# A minibinder against bacterial thioredoxin

Target, bacterial thioredoxin: MAQPFAVTTETFENEVLKSDVPVLVDFWASWCAPCRQVAPVMDEIAAEYDGAVKVAKVDVDAESALAGHFGISSIPTIALFEPGEQPKAVVGALPKEMVESAFELDRFSKK

Starting binder: MTPREVLLSIRREFQRAERADSLRGLQRATAKLMSFPRKEYGFDLYEEILIEFFRAFLRVEKRRKARAAQ

Modelled complex:
Amino acid sequence: MAQPFAVTTETFENEVLKSDVPVLVDFWASWCAPCRQVAPVMDEIAAEYDGAVKVAKVDVDAESALAGHFGISSIPTIALFEPGEQPKAVVGALPKEMVESAFELDRFSKK
Amino acid sequence: MTPREVLLSIRREFQRAERADSLRGLQRATAKLMSFPRKEYGFDLYEEILIEFFRAFLRVEKRRKARAAQ
Repeated sequence: MAQPFAVTTETFENEVLKSDVPVLVDFWASWCAPCRQVAPVMDEIAAEYDGAVKVAKVDVDAESALAGHFGISSIPTIALFEPGEQPKAVVGALPKEMVESAFELDRFSKK
Repeated sequence: MTPREVLLSIRREFQRAERADSLRGLQRATAKLMSFPRKEYGFDLYEEILIEFFRAFLRVEKRRKARAAQ
């Protein structure tokens, strides 16, 4: 069963930018209470879209320069990096259904 | 200006920022790339530029860390 995986500045290109499948990236920090509300949503998505969408987590305290490069100024921020498409992002702790709608994740059904 | 010409202009902007060792300049160019409407230009060019921006960021960040360690 797939789970969200940690990504660092050193692994971001290979794990996210060069991924064969879309990657949903959770930018978070331990001091961020709303980020804890997002974590179970990401767990559910990783399991449900196993093989079709990957879920990565970036700790913005550990990876501050990476977060800065992508202009992450508020957390939680959830970003979708999909092959051949412009990255998209939403700010805030959203319920699962709103994350799925914002990124049109039903395009990537588990079929 | 065509979407392709706009993309190439953004590419030149980040190249100037890398030569200036400017993380702020790289972030600005990346923000322009990420906010630019994509549906009107080629998939391969956009992805190539996004990866090049990230690699430029890595090079500048590596140089900054090396200077800080001295």

All structures and outcomes here are computed predictions, with no experiment behind them.

## Helix 3 of the binder

The first mutant combines Glu47→Arg and Phe54→Met. Binder Glu47 only grazes target Leu17 and Gly84, whereas Phe54 nestles among target Phe12, Glu13, Leu17, Leu66, His69 and Phe70. Predicted affinity falls. Arg47 stays peripheral, and Met54 loses target Phe70 while neighboring contacts shift. Methionine may fill this largely hydrophobic patch less well than a ring does, though either edit could be responsible.

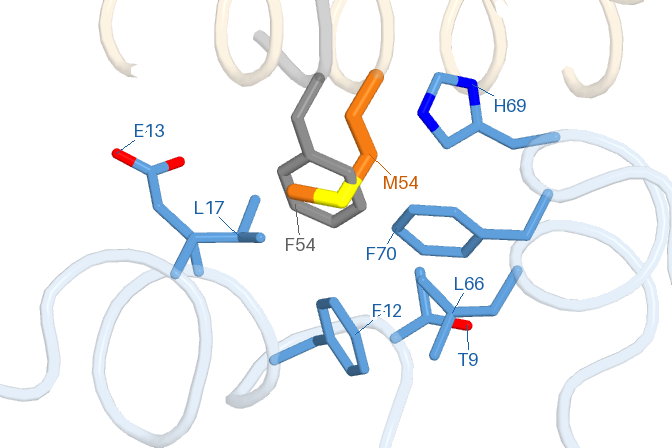
Phe54→Met, with the old side chain gray, the new one orange and target residues blue, including Phe12, Leu17, Leu66 and Phe70. Throughout, dashed lines are the polar contacts of just the one model drawn; the description keeps to bonds found in a majority of the models.

Arg55→Tyr and Phe57→Tyr come next, also on the starting binder. Arg55 forms a salt bridge with target Glu13, and Phe57 lies against target Thr9, Ala65, Leu66 and His69. The pair is predicted to destabilize the complex severely. Neither tyrosine can be placed reliably, so the lost salt bridge and the cost of burying a hydroxyl remain only possible causes.

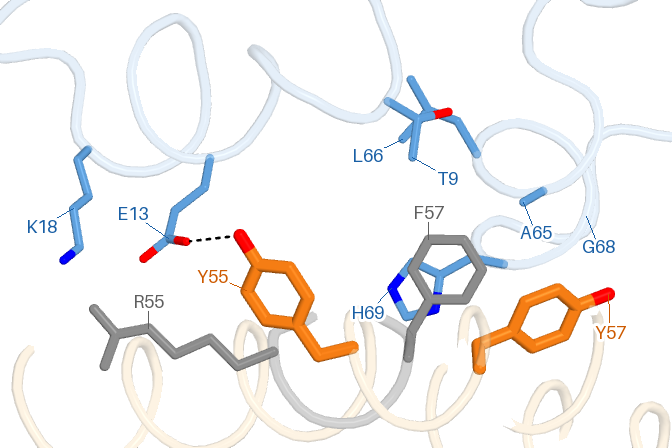
Arg55→Tyr and Phe57→Tyr, with target Thr9, Glu13, Lys18, Ala65, Leu66 and His69.

Ile51→Leu alters a residue resting on target Lys18, and the accompanying Ala69→Arg alters one with no lasting target contact. Predicted affinity is essentially unchanged. Leu51 leans on target Glu13 and Leu17 instead, apparently an even trade.

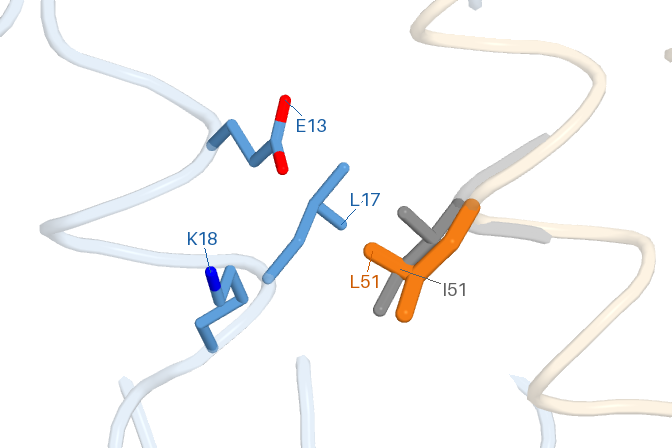
Ile51→Leu, with target Glu13, Leu17 and Lys18.

Ala69→Arg then appears alone, at that same free position near the binder's C-terminus. It makes no appreciable difference to the prediction. Binder Phe54 loses contact with target His69, but the arginine finds no steady partner, which suggests that it lies outside the interface.

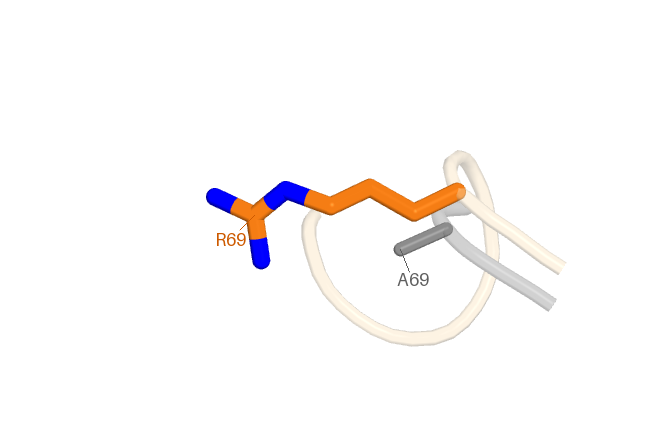
Ala69→Arg on the binder, with no target residue near enough to draw.

Phe53→Gly removes a large ring that only brushes target His69. Predicted affinity rises sharply, and this mutant becomes the best design so far. Gly53 has just as little contact, but on binder helix 2, Thr30 now meets target Phe70 while Met34 leaves it. Removing bulk may let the helices settle differently against the target, although these small shifts hardly explain so large a gain.

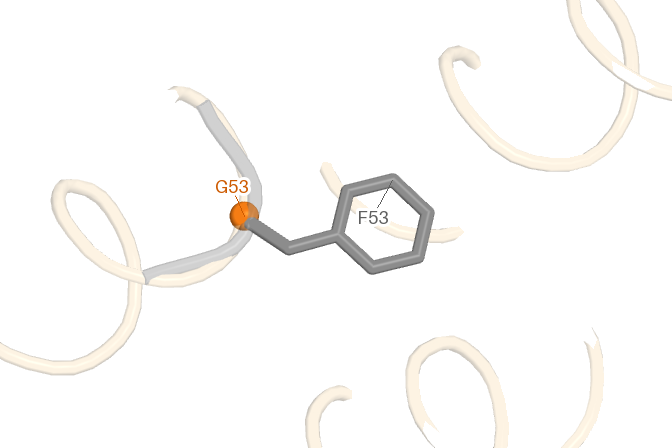
Phe53→Gly on the binder, with no target residue within drawing range.

## Helix 2, the loop and their helix 3 neighbors

With Gly53 carried forward, the next mutant pairs Gln27→Asn with Met34→Gln. Gln27 lies against target His69 and Gly71. Met34 touches target Pro87, and its backbone hydrogen-bonds to target Gln86. Predicted affinity falls steeply. Asn27 and Gln34 hydrogen-bond to the target backbone at Gly68 and Phe70, respectively, but the old packing disappears, as do binder Leu33's hydrogen bond to target Gln86 and binder Arg38's salt bridge with target Glu85. Polar groups must shed water to form such bonds, so the new ones may not repay these losses.

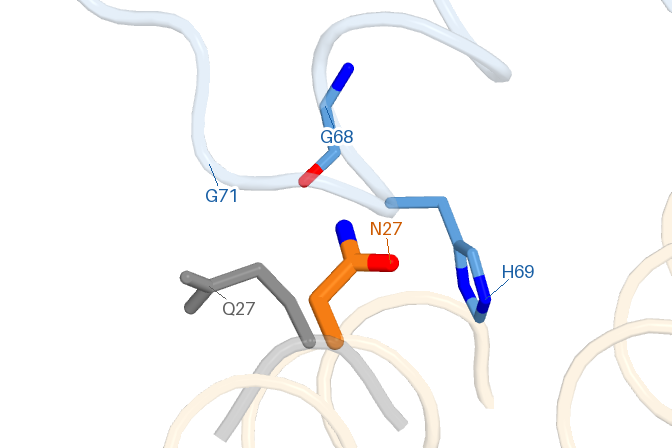
Gln27→Asn, with target Gly68, His69 and Gly71.

Phe43→Ala trims a ring early in helix 3 that rests on target Gly84. The modelled complex is about as stable as before, and the edit is not kept. Alanine still reaches Gly84, and binder Arg38 and Tyr46 gain packing against target Glu85, so the ring seems dispensable.

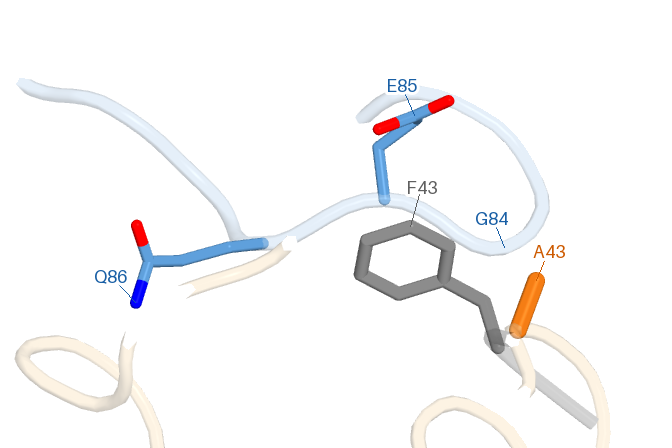
Phe43→Ala, with target Gly84, Glu85 and Gln86.

Phe36→Leu changes a loop residue whose backbone hydrogen-bonds to target Gln86. The edit is predicted to stabilize the complex, and it joins Gly53 in the best design so far. Leu36 keeps the bond and binder Met34 regains target Phe70, while other contacts lapse, including binder Arg38's salt bridge. The contacts offer no clear explanation, but leucine may fit the loop's shape better.

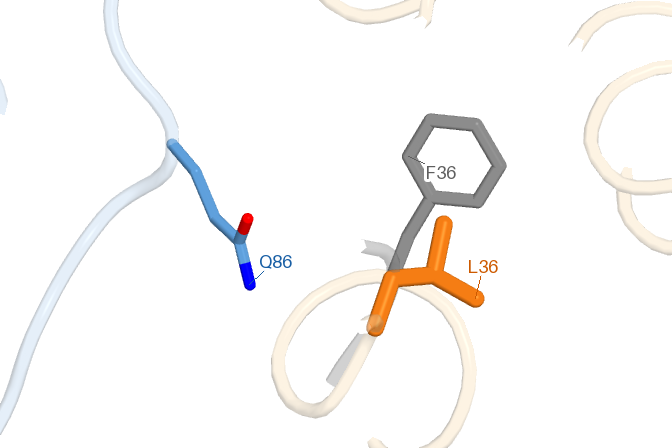
Phe36→Leu, with target Gln86.

Leu58→Val shortens a helix 3 side chain that skims target Thr9 and Glu13. Predicted affinity holds steady. Val58 skims only Thr9, and the position probably contributes too little for the swap to matter.

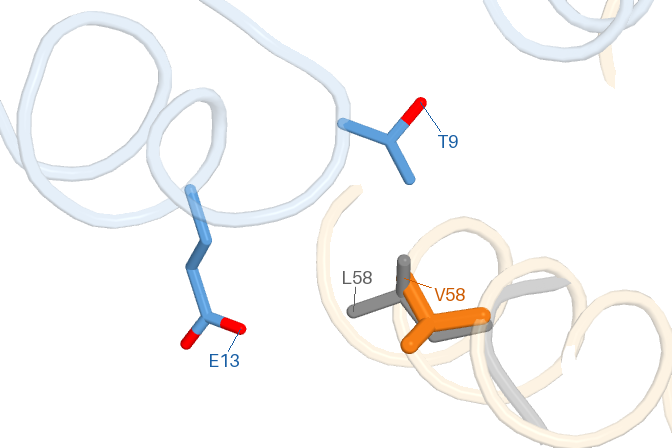
Leu58→Val, with target Thr9 and Glu13.

In Met34→His, the outgoing methionine lies on target Phe70 and bonds through its backbone to target Gln86. This edit is predicted to destabilize the complex. Yet His34 keeps both contacts and adds target Pro87, and polar contacts return nearby, so the contacts alone do not account for the decline. A rigid, polar ring may suit this nonpolar spot less well than a flexible hydrophobic chain.

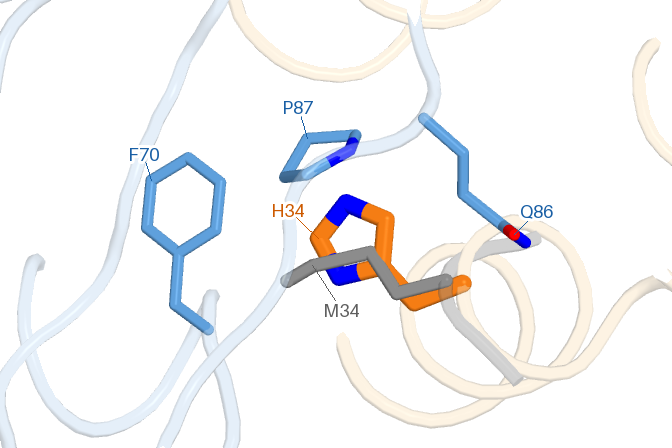
Met34→His, with target Phe70, Gln86 and Pro87.

Phe43→Leu replaces a ring that, in the best design so far, spans target Gly84, Glu85 and Gln86. The prediction hardly moves. Leu43 gives up Gln86, while binder Glu47 gains a hydrogen bond to the backbone of target Gly84. As with alanine, a smaller side chain appears sufficient.

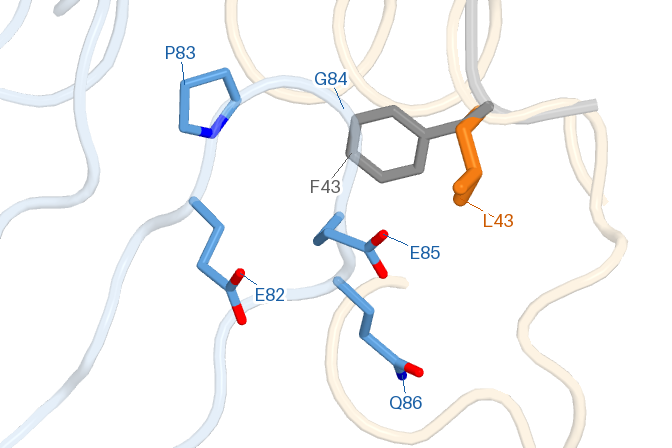
Phe43→Leu, with the target stretch from Glu82 to Gln86.

Arg38→Asp reverses the charge of a loop residue that now makes only glancing contact with target Lys88. Predicted affinity stays level. Asp38 has no persistent partner, which may be why the reversal matters so little.

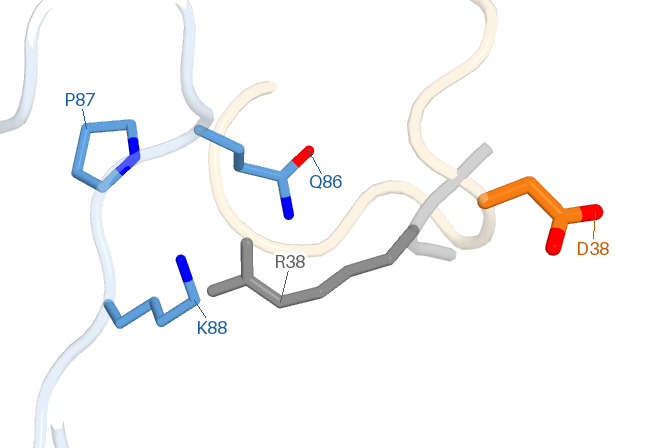
Arg38→Asp, with target Gln86, Pro87 and Lys88.

Arg38→Asn exchanges the same arginine, at the fringe of target Lys88, for a neutral amide. The predicted effect is again negligible. Asn38 also stays clear of the target, and although binder Leu33 recovers its backbone bond to target Gln86, charge at position 38 seems unimportant.

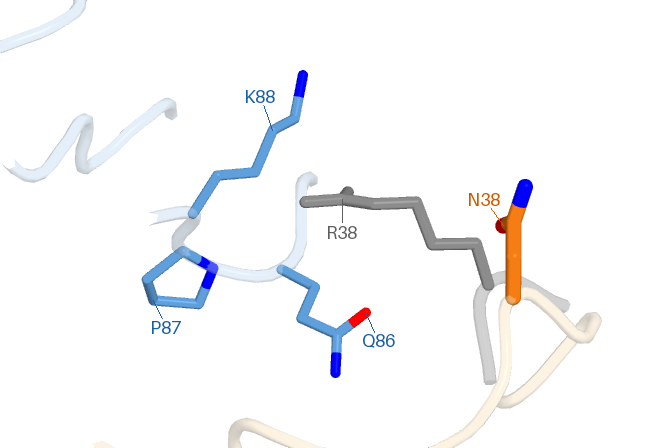
Arg38→Asn, with target Gln86, Pro87 and Lys88.

Met34→Leu puts a branched side chain where methionine meets target Phe70 and bonds to target Gln86. Computed affinity is much the same, and methionine stays. Leu34 retains the backbone bond and shifts onto target Pro87. Set beside histidine, and less conclusively glutamine, this suggests that nonpolar character matters more here than exact shape.

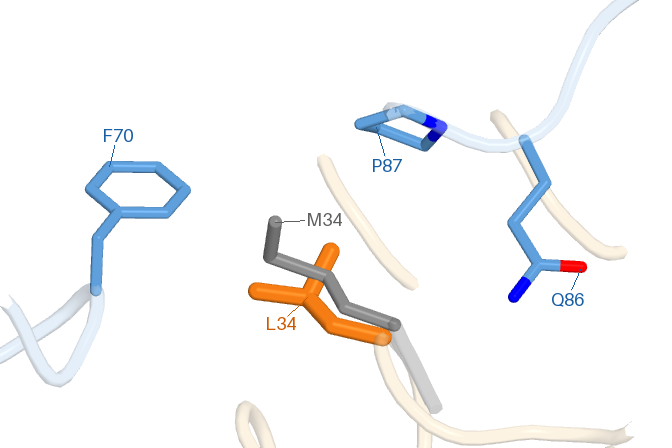
Met34→Leu, with target Phe70, Gln86 and Pro87.

Tyr46→Trp and Gly53→Gln together enlarge two helix 3 residues. Tyr46 covers target Gln86 and Pro87, while Gly53 scarcely reaches target His69. A large fall in predicted affinity follows. Both new residues keep the same partners, but binder Thr30 moves from target Phe70 to His69. That resembles the arrangement with Phe53 and fits the idea that bulk at position 53 is costly, though tryptophan could also be to blame.

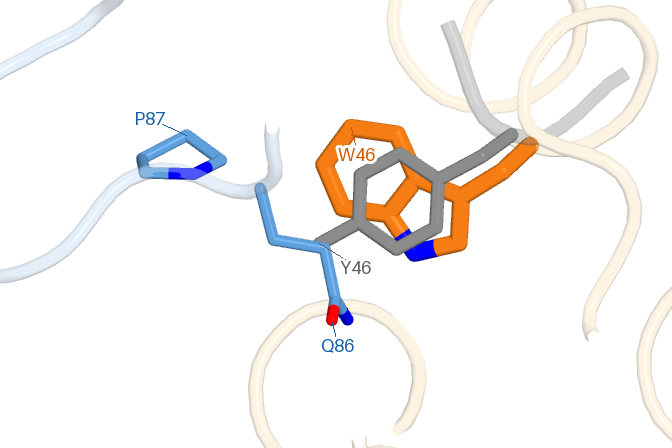
Tyr46→Trp, with target Gln86 and Pro87.

Arg38→Ala is combined with Phe43→Ala. The arginine lightly brushes target Lys88, and the phenylalanine lies across target Gly84, Glu85 and Gln86. Predicted affinity rises, and both edits are kept. Ala43 touches only Gly84, but Ala38 now sits against target Glu85 and bonds through its backbone to Gln86, while binder Lys39 forms a salt bridge with target Glu85. Binder Met34 and Leu36 give up their bonds to Gln86. Smaller side chains may allow the loop to reseat. Neither edit can take sole credit, since Phe43→Ala was neutral in an earlier background and Arg38→Ala never appears alone.

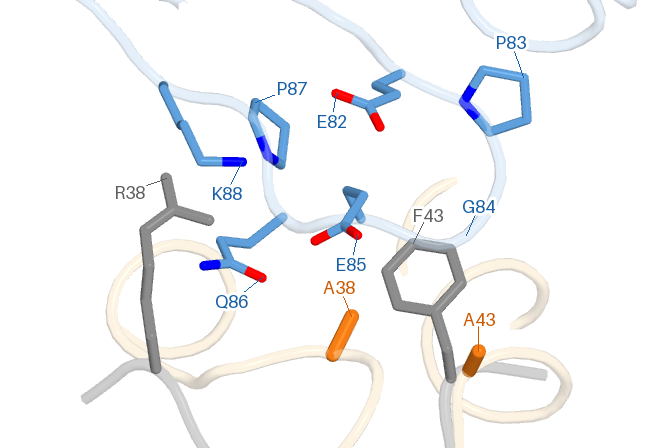
Arg38→Ala and Phe43→Ala, with the target stretch from Glu82 to Lys88.

## The interface as a whole

The best design overall carries Phe36→Leu, Arg38→Ala, Phe43→Ala and Phe53→Gly. Its interface is modelled with confidence, and its predicted affinity is far above that of the starting binder.

Final binder: MTPREVLLSIRREFQRAERADSLRGLQRATAKLMSLPAKEYGADLYEEILIEGFRAFLRVEKRRKARAAQ

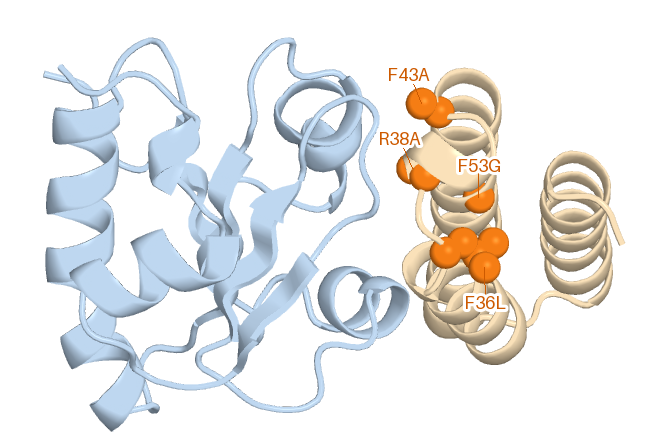
The final complex, with the target pale blue, the binder pale orange and side chains that differ from the start as orange spheres.

Against the target's helices, the predictions favor keeping binder Phe54 in the patch around target Phe12, Leu17, Leu66 and Phe70, Phe57 beside target Ala65 and His69, and Arg55 paired with target Glu13. On helix 2, binder Gln27 packs against target His69 and Thr30 hydrogen-bonds to it. Support for these positions comes from contacts and combined edits, so their individual weights are uncertain.

The predictions also favor glycine at binder position 53, leucine at 36 and a nonpolar methionine or leucine at 34. Along the target's loop, they favor alanines at 38 and 43 together, with binder Lys39 meeting target Glu85 and binder Tyr46 and Leu50 covering target Gln86 and Pro87.

They disfavor bulk at position 53, polar residues at 34, and tyrosines at 55 and 57 together. Added contacts alone are a poor guide, because the largest predicted gain comes from removing a side chain that hardly meets the target.